Redesigning a minibinder for a plant O-methyltransferase dimerisation domain

The target was a plant O-methyltransferase dimerisation domain-containing protein from Mesangiospermae.

Target sequence: MSDKEEAAVQTEIEMWKYVFGFSNIAVVKCAFELGIANAIENHQGPITLTDLSVGCNPSSLYRIMRFLVHHNIFKEQLTADGTKGYIQTPLSRRLLGPGEKNMAALFLLENNPVMLASWNFLSSHFRLNMSMPFEAAHGDNHWKYTAENPGHSNLFNDGMACNARNMVSNMVEKCIEVFDGNL

Starting minibinder: MFDKFFEFDDDVKEAIEHQYLKFQVRFGGTAKDFVDLLEKFNPEHKDEFDALFEFLEELEDEE

Predicted complex (target, then binder):
Amino acid sequence: MSDKEEAAVQTEIEMWKYVFGFSNIAVVKCAFELGIANAIENHQGPITLTDLSVGCNPSSLYRIMRFLVHHNIFKEQLTADGTKGYIQTPLSRRLLGPGEKNMAALFLLENNPVMLASWNFLSSHFRLNMSMPFEAAHGDNHWKYTAENPGHSNLFNDGMACNARNMVSNMVEKCIEVFDGNL
Amino acid sequence: MFDKFFEFDDDVKEAIEHQYLKFQVRFGGTAKDFVDLLEKFNPEHKDEFDALFEFLEELEDEE
């Protein structure tokens, strides 16, 4: 394969990240809503598909788990009996409930249909000088919307609290590194 | 000594800028609006949020 052909293939692969980005998010959201990361965490050792499938369709779950393993959200590891099981990765640990570094509430907020809808109005905001994207999508600015929609208000507050904790943690950790380097 | 919050790591600065830009684009808020929102849910970290505000104000002053 020529260098030009390799570069063209790499460009196509890179563009796939944007073409299919939403579907990747949808599968991760599905895994979160099904509580897969928590089920794995509560299991002693790698959890088999059979044990993970309690209460859901095993065939459908297998397809989702194959996708999540391919994207390094979960990892395959053999059980003590030699059967294929699943374990956490650093990525899936970010979706577990409690923890300073967890991102679950922020993930749910940003990928909620109400929040996602606003992005569909980004180009019309710029091209047509329309109202801000959230207002264009919902008819009200975000603050009025949350005042009238308690479920969304709770989701937004939880996501922002999550985001603030993660942001502070990153700022403190990196700021400390700079001080140490300057002493 | 450097002001510790003006010495954020480049990866942290980039993450902050992207989140702030998304907030502005979606909602039209100011740096003060963004920082006040985050501080509301983490008030014990006022110094960190004051430094964040100064960083965002400096970003806004660039042309």

All structures and binding effects here were computed, so read them as predictions rather than measurements.

1. As far as predicted binding went, the binder substitutions Phe2Tyr + Lys4His were neutral. In the first helix, Tyr2 traded a glancing touch on the target's Phe179 for contact with Leu183. His4 hydrogen-bonded to the target's Glu177 and leaned on Phe179, where lysine had held nothing steadily. These additions brought no clear benefit, and the starting design remained the parent.

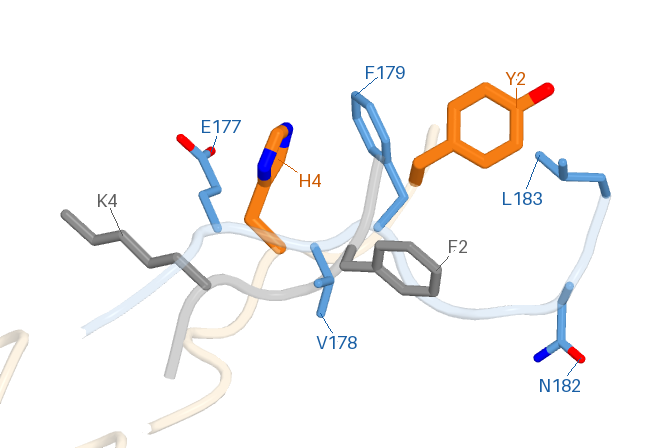
Phe2Tyr + Lys4His near target Glu177, Phe179 and Leu183, with the old binder overlaid on the new pose, old side chains gray, new ones orange and target residues blue. In every panel, a dashed line is a polar contact in that particular model; only those that persist from model to model count as bonds in the text.

2. The Lys4Gly + Phe8Tyr variant was predicted to perform on par with the parent. Neither lysine nor glycine at position 4 had a steady partner, and Tyr8, in the following loop, lay against the target's Met171 as phenylalanine had. The extra hydroxyl seemed to matter little, and the parent stayed.

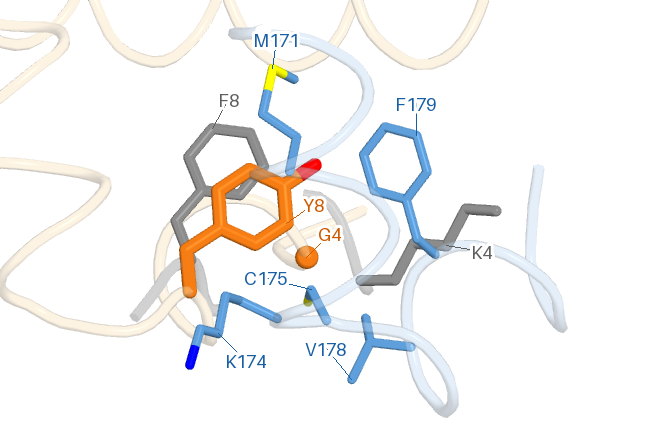
Lys4Gly + Phe8Tyr with target Met171, Lys174, Cys175 and Phe179.

3. With Arg26Leu + Phe27Leu, the modelled complex held together much as before. In helix 2, Leu26 gave up arginine's salt bridge to the target's Glu110 but kept its contacts with Ser118 and Trp119 and its backbone hydrogen bond to Phe134. Leu27 lost the target's Met115 while retaining Phe134, His142 and Phe156. The binder's Lys22 took over the salt bridge, perhaps offsetting the loss. Neither substitution was kept.

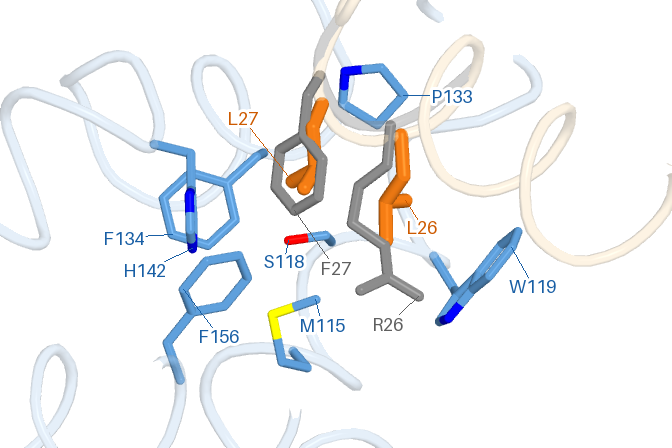
Arg26Leu + Phe27Leu among target Ser118, Trp119, Phe134, His142 and Phe156.

4. Put simply, Ile16Pro + Phe27Pro was expected to make the binder stick less tightly. Ile16 had covered the target's Met167 and Met171, and Phe27 had sat among Met115, Phe134, His142 and Phe156. The variant found no reliable pose and was dropped. Proline lacks the backbone NH that helices depend on, so two of them probably disrupted helix 2.

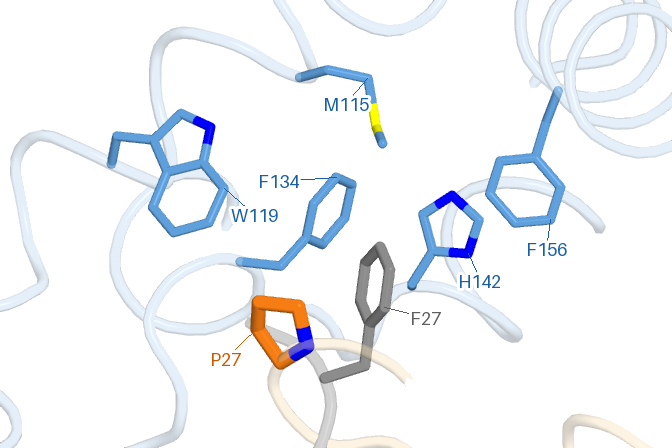
Phe27Pro laid onto the parent's pose, near target Met115, Phe134, His142 and Phe156.

5. Phe23Arg + Gly29Phe came out as affinity-enhancing in the prediction. In helix 2, Phe23 had rested on the target's Trp143, whereas Arg23 formed a salt bridge with Glu110 and a hydrogen bond to Asn163. Phe29, replacing a loop glycine with no steady contact, took over Trp143. The pair apparently added polar links without leaving the tryptophan bare, and this variant became the parent.

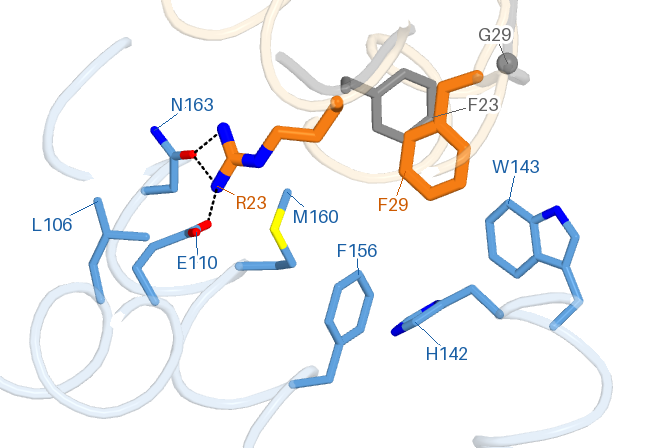
Phe23Arg + Gly29Phe with target Glu110, Trp143 and Asn163.

6. For Lys22Pro + Phe27His + Leu38Ala, the model gave impaired binding. Pro22 still met the target's Trp119 but put a proline inside helix 2. The more polar His27 lost the target's Met115 and Phe156. In helix 3, Leu38 had spanned the target's Asn163, Ala164 and Met167, while alanine only grazed Ala164. Any of the three could have been responsible, and all were discarded.

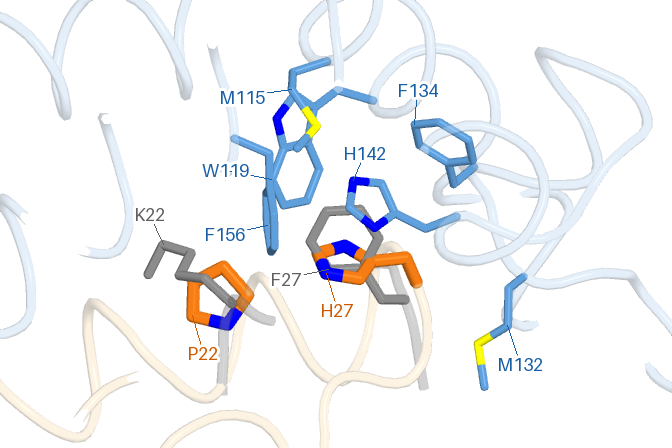
Lys22Pro + Phe27His near target Met115, Trp119, Phe134 and Phe156.

7. In terms of predicted binding, Glu48Asn + Phe49Arg was severely detrimental. In helix 4, Glu48 had touched the target's Val172, and Phe49 had covered Val168 and Met171. No dependable pose emerged, so the parent stood. A charged arginine would plausibly be a poor match for that greasy patch, though its effect could not be separated from that of Asn48.

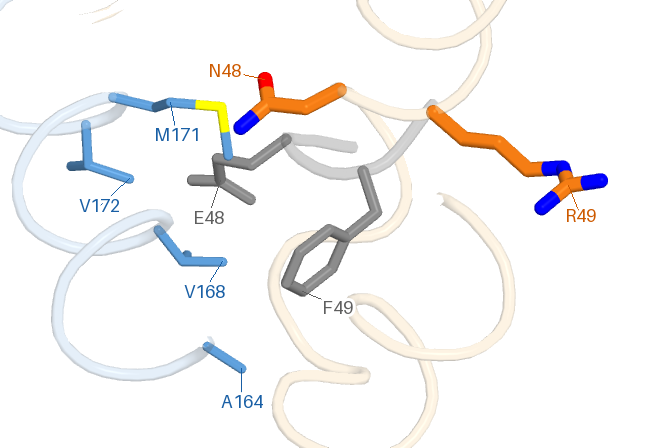
Glu48Asn + Phe49Arg with target Val168, Met171 and Val172.

8. The Asp9Tyr + Val12Ile + Asp33Tyr variant performed far worse than the parent in the prediction. Loop residue Asp9 had made a backbone hydrogen bond to the target's Lys174, Val12 had nestled against Asn170, Met171 and Lys174, and Asp33 in helix 3 had bordered Trp143. All three replacements were bulkier, so crowding was possible, but there was no trustworthy pose to check. The parent was retained.

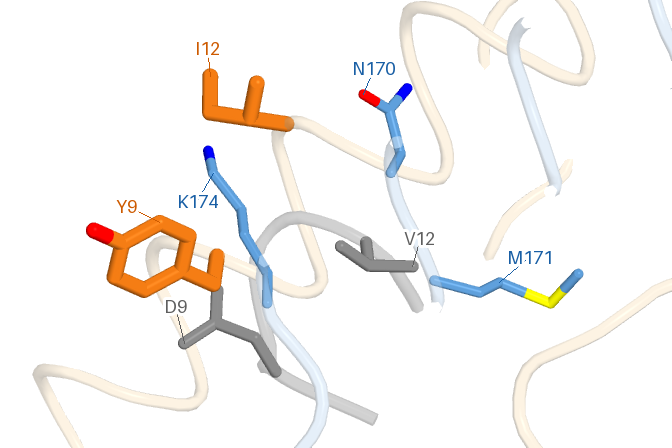
Asp9Tyr + Val12Ile laid onto the parent's pose, beside target Asn170, Met171 and Lys174.

9. Owing to Glu7Leu + Phe29Ala, the modelled complex weakened. Leu7, in the first loop, preserved a backbone hydrogen bond to the target's Ile176 and added contact with Val178. Ala29, however, let go of the target's Trp143, and the binder's Phe27 slipped off Phe156. Together with variant 5, this suggested that position 29 benefited from a large ring. The parent kept its phenylalanine.

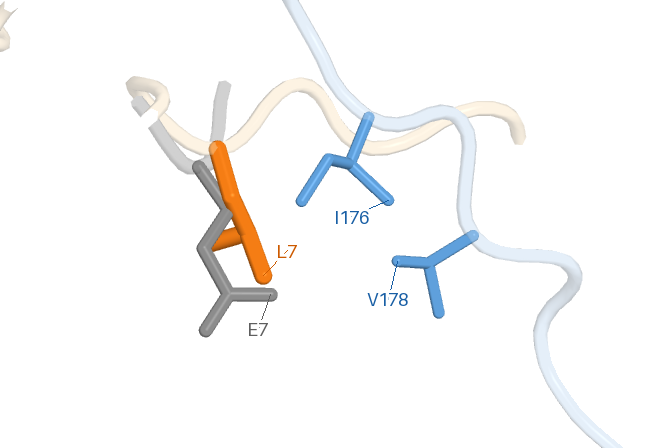
Glu7Leu beside target Ile176 and Val178.

10. Phe5Tyr + Arg26Phe + His45Leu was predicted to make the binder stick far less tightly. Phe5 had formed a backbone hydrogen bond with the target's Val178, Arg26 had paired with Glu110, and loop residue His45 had touched Val168. The variant could not be placed reliably and was dropped. Since variant 3 had tolerated losing Arg26, the missing charge alone seemed an unlikely cause; a rigid ring may have fitted poorly there.

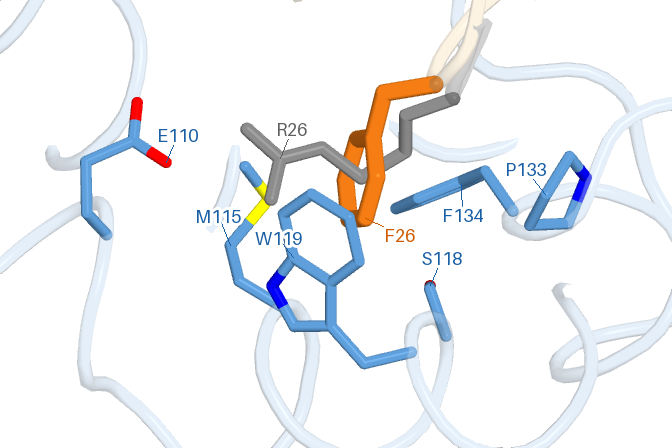
Arg26Phe with target Glu110, Ser118, Trp119 and Phe134.

11. The prediction marked Lys4Asn + Phe34Gln + Asn42His as affinity-reducing. Asn4 lost the salt bridge that lysine made with the target's Glu177 in this parent. Gln34, in helix 3, lost phenylalanine's contact with the target's Met167, and the binder's Gln19 left that methionine too. Loop residue His42 extended its reach from the target's Val168 to Ala164 and Arg165, evidently without making up the difference. The parent was unchanged.

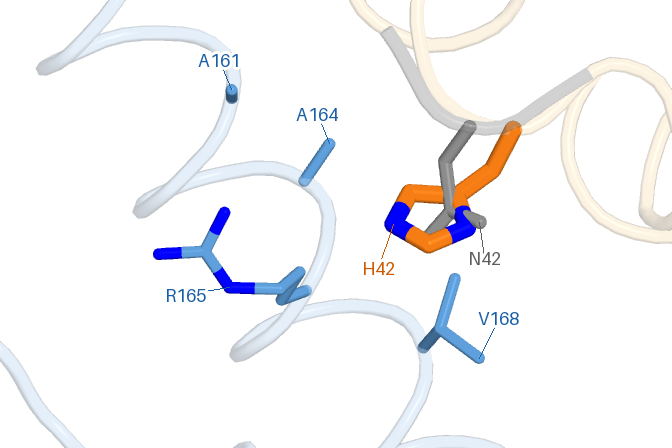
Asn42His near target Ala164, Arg165 and Val168.

12. With Asp33Ile + Glu48Ile, modelled binding was badly impaired. The two acids had touched the target's Trp143 and Val172, respectively, and no credible pose survived their replacement. Those contacts did not explain why hydrophobic side chains should fare so poorly. Each position had now featured in two steep declines, always with other substitutions, and both acids stayed.

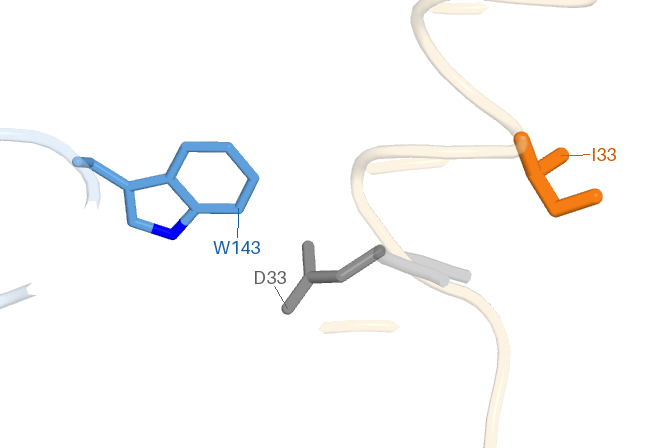
Asp33Ile laid onto the parent's pose, next to target Trp143.

13. As far as predicted binding went, Val25Leu + Phe41Gln + Ala51Ile was strongly beneficial. In helix 2, valine had reached only the target's Leu122, while the longer Leu25 also met Phe126. Next door, the binder's Arg26 gained a hydrogen bond to the target's Ser118 and contacts with Met115 and Phe134. Gln41 in helix 3 kept the target's Asn157 and Ala161 but lost Met160, and position 51 in helix 4 had no steady partner before or after. A snugger fit around Leu25 was a plausible cause, though it was not isolated. All three were carried forward.

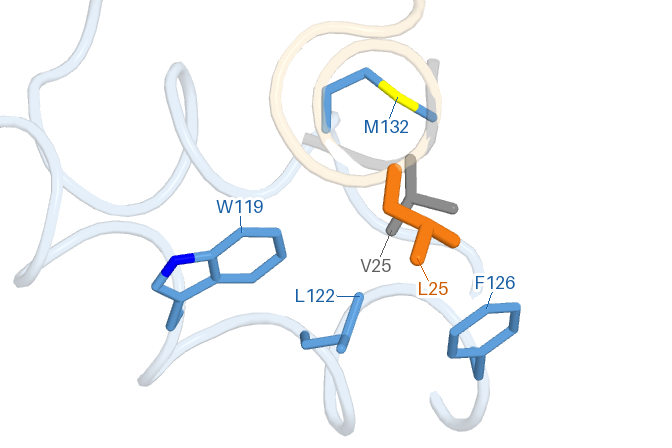
Val25Leu with target Trp119, Leu122 and Phe126.

14. The Phe8Leu + Arg26Leu + Leu52Ala variant was predicted to outperform its parent. Leu8 kept the target's Met171 but lost Cys175. Leu26 shed arginine's polar side-chain links to the target's Glu110 and Ser118, yet still lay against Ser118 and Trp119 and kept the backbone bond to Phe134. Ala52 only brushed the target's Met167, while the binder's Phe49 gained that residue and Ile51 reached Met171. Smaller side chains may have let helix 4 settle differently. This became the parent.

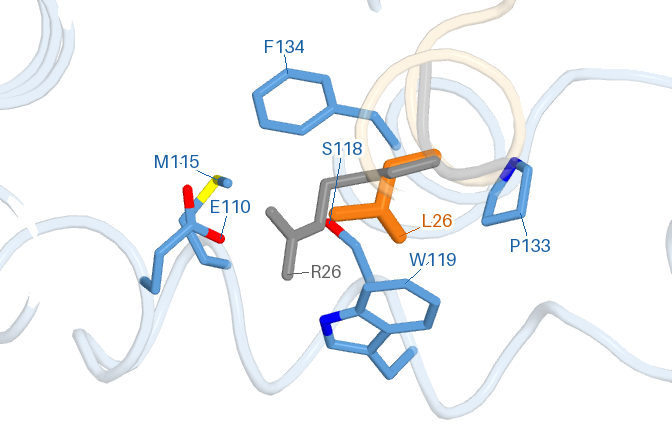
Arg26Leu among target Glu110, Ser118, Trp119 and Phe134.

15. With Lys22Arg + Phe53Leu, the modelled complex stayed about as stable as before. Arg22 preserved both the positive charge and the contact with the target's Trp119, and position 53 in helix 4 had no steady partner either way. The binder's Phe34 lost the target's Met160 at little apparent cost. The parent remained.

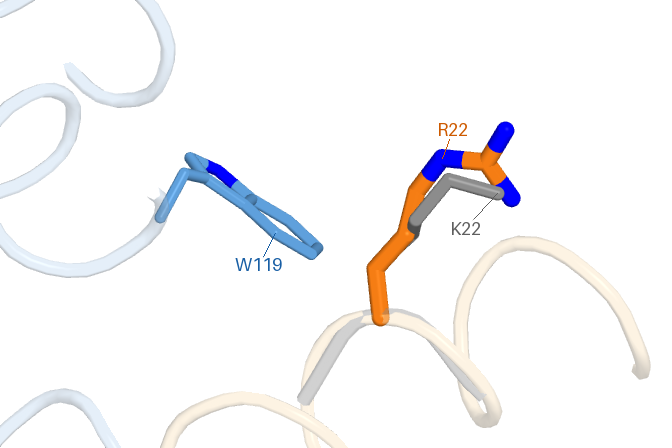
Lys22Arg against target Trp119.

16. Put simply, Lys22Glu + Leu26Tyr + Gln41His was expected to loosen the binder's grip. Tyr26 added hydrogen bonds to the target's Ser118 and the backbone of Met115, and His41 added contact with Asn157. But Glu22 brought a negative charge close to the target's Glu110, and the binder's Leu25 lost Trp119. Repulsion, or an awkward ring at position 26 as suspected in variant 10, may have outweighed the gains. The variant was set aside.

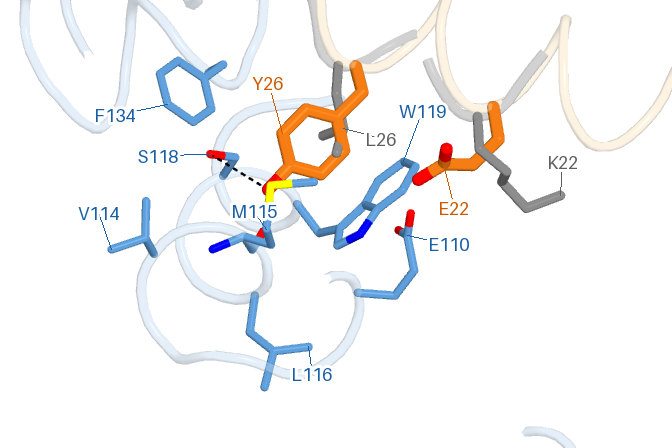
Lys22Glu + Leu26Tyr with target Glu110, Met115, Ser118 and Trp119.

The best design was variant 14, which had a confidently modelled interface and was predicted to bind far better than the start. It carried Phe8Leu + Phe23Arg + Val25Leu + Arg26Leu + Gly29Phe + Phe41Gln + Ala51Ile + Leu52Ala.

Final sequence: MFDKFFELDDDVKEAIEHQYLKRQLLFGFTAKDFVDLLEKQNPEHKDEFDIAFEFLEELEDEE

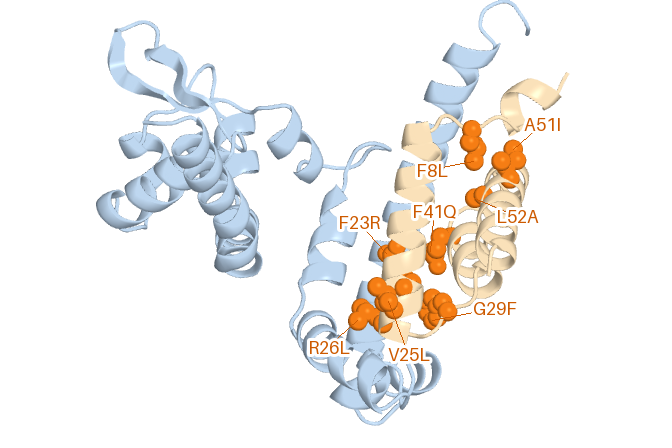
The whole final complex, with the target pale blue, the binder pale orange and side chains that differ from the start as orange spheres.

For this target, the predictions favored broad hydrophobic coverage with a well-placed positive charge. Binder leucines at 25 and 26 suited the surface around the target's Trp119, while phenylalanines at 27 and 29 covered Phe134, His142, Trp143 and Phe156. Binder Arg23 supplied the polar links to the target's Glu110 and Asn163, and position 22 accepted lysine or arginine. Along the target helix from Met160 to Met171, the favored design placed nonpolar side chains at binder positions 8, 16, 34, 38, 49 and 51.

The predictions disfavored variants with prolines in helix 2, an acid at 22, aromatic rings at 26, alanine at 29 or 38, polar or charged replacements at 27, 34 or 49, or changes to Asp33 or Glu48. Because substitutions always came in groups, these preferences remained inferences, and extra contacts alone did not guarantee better predicted binding.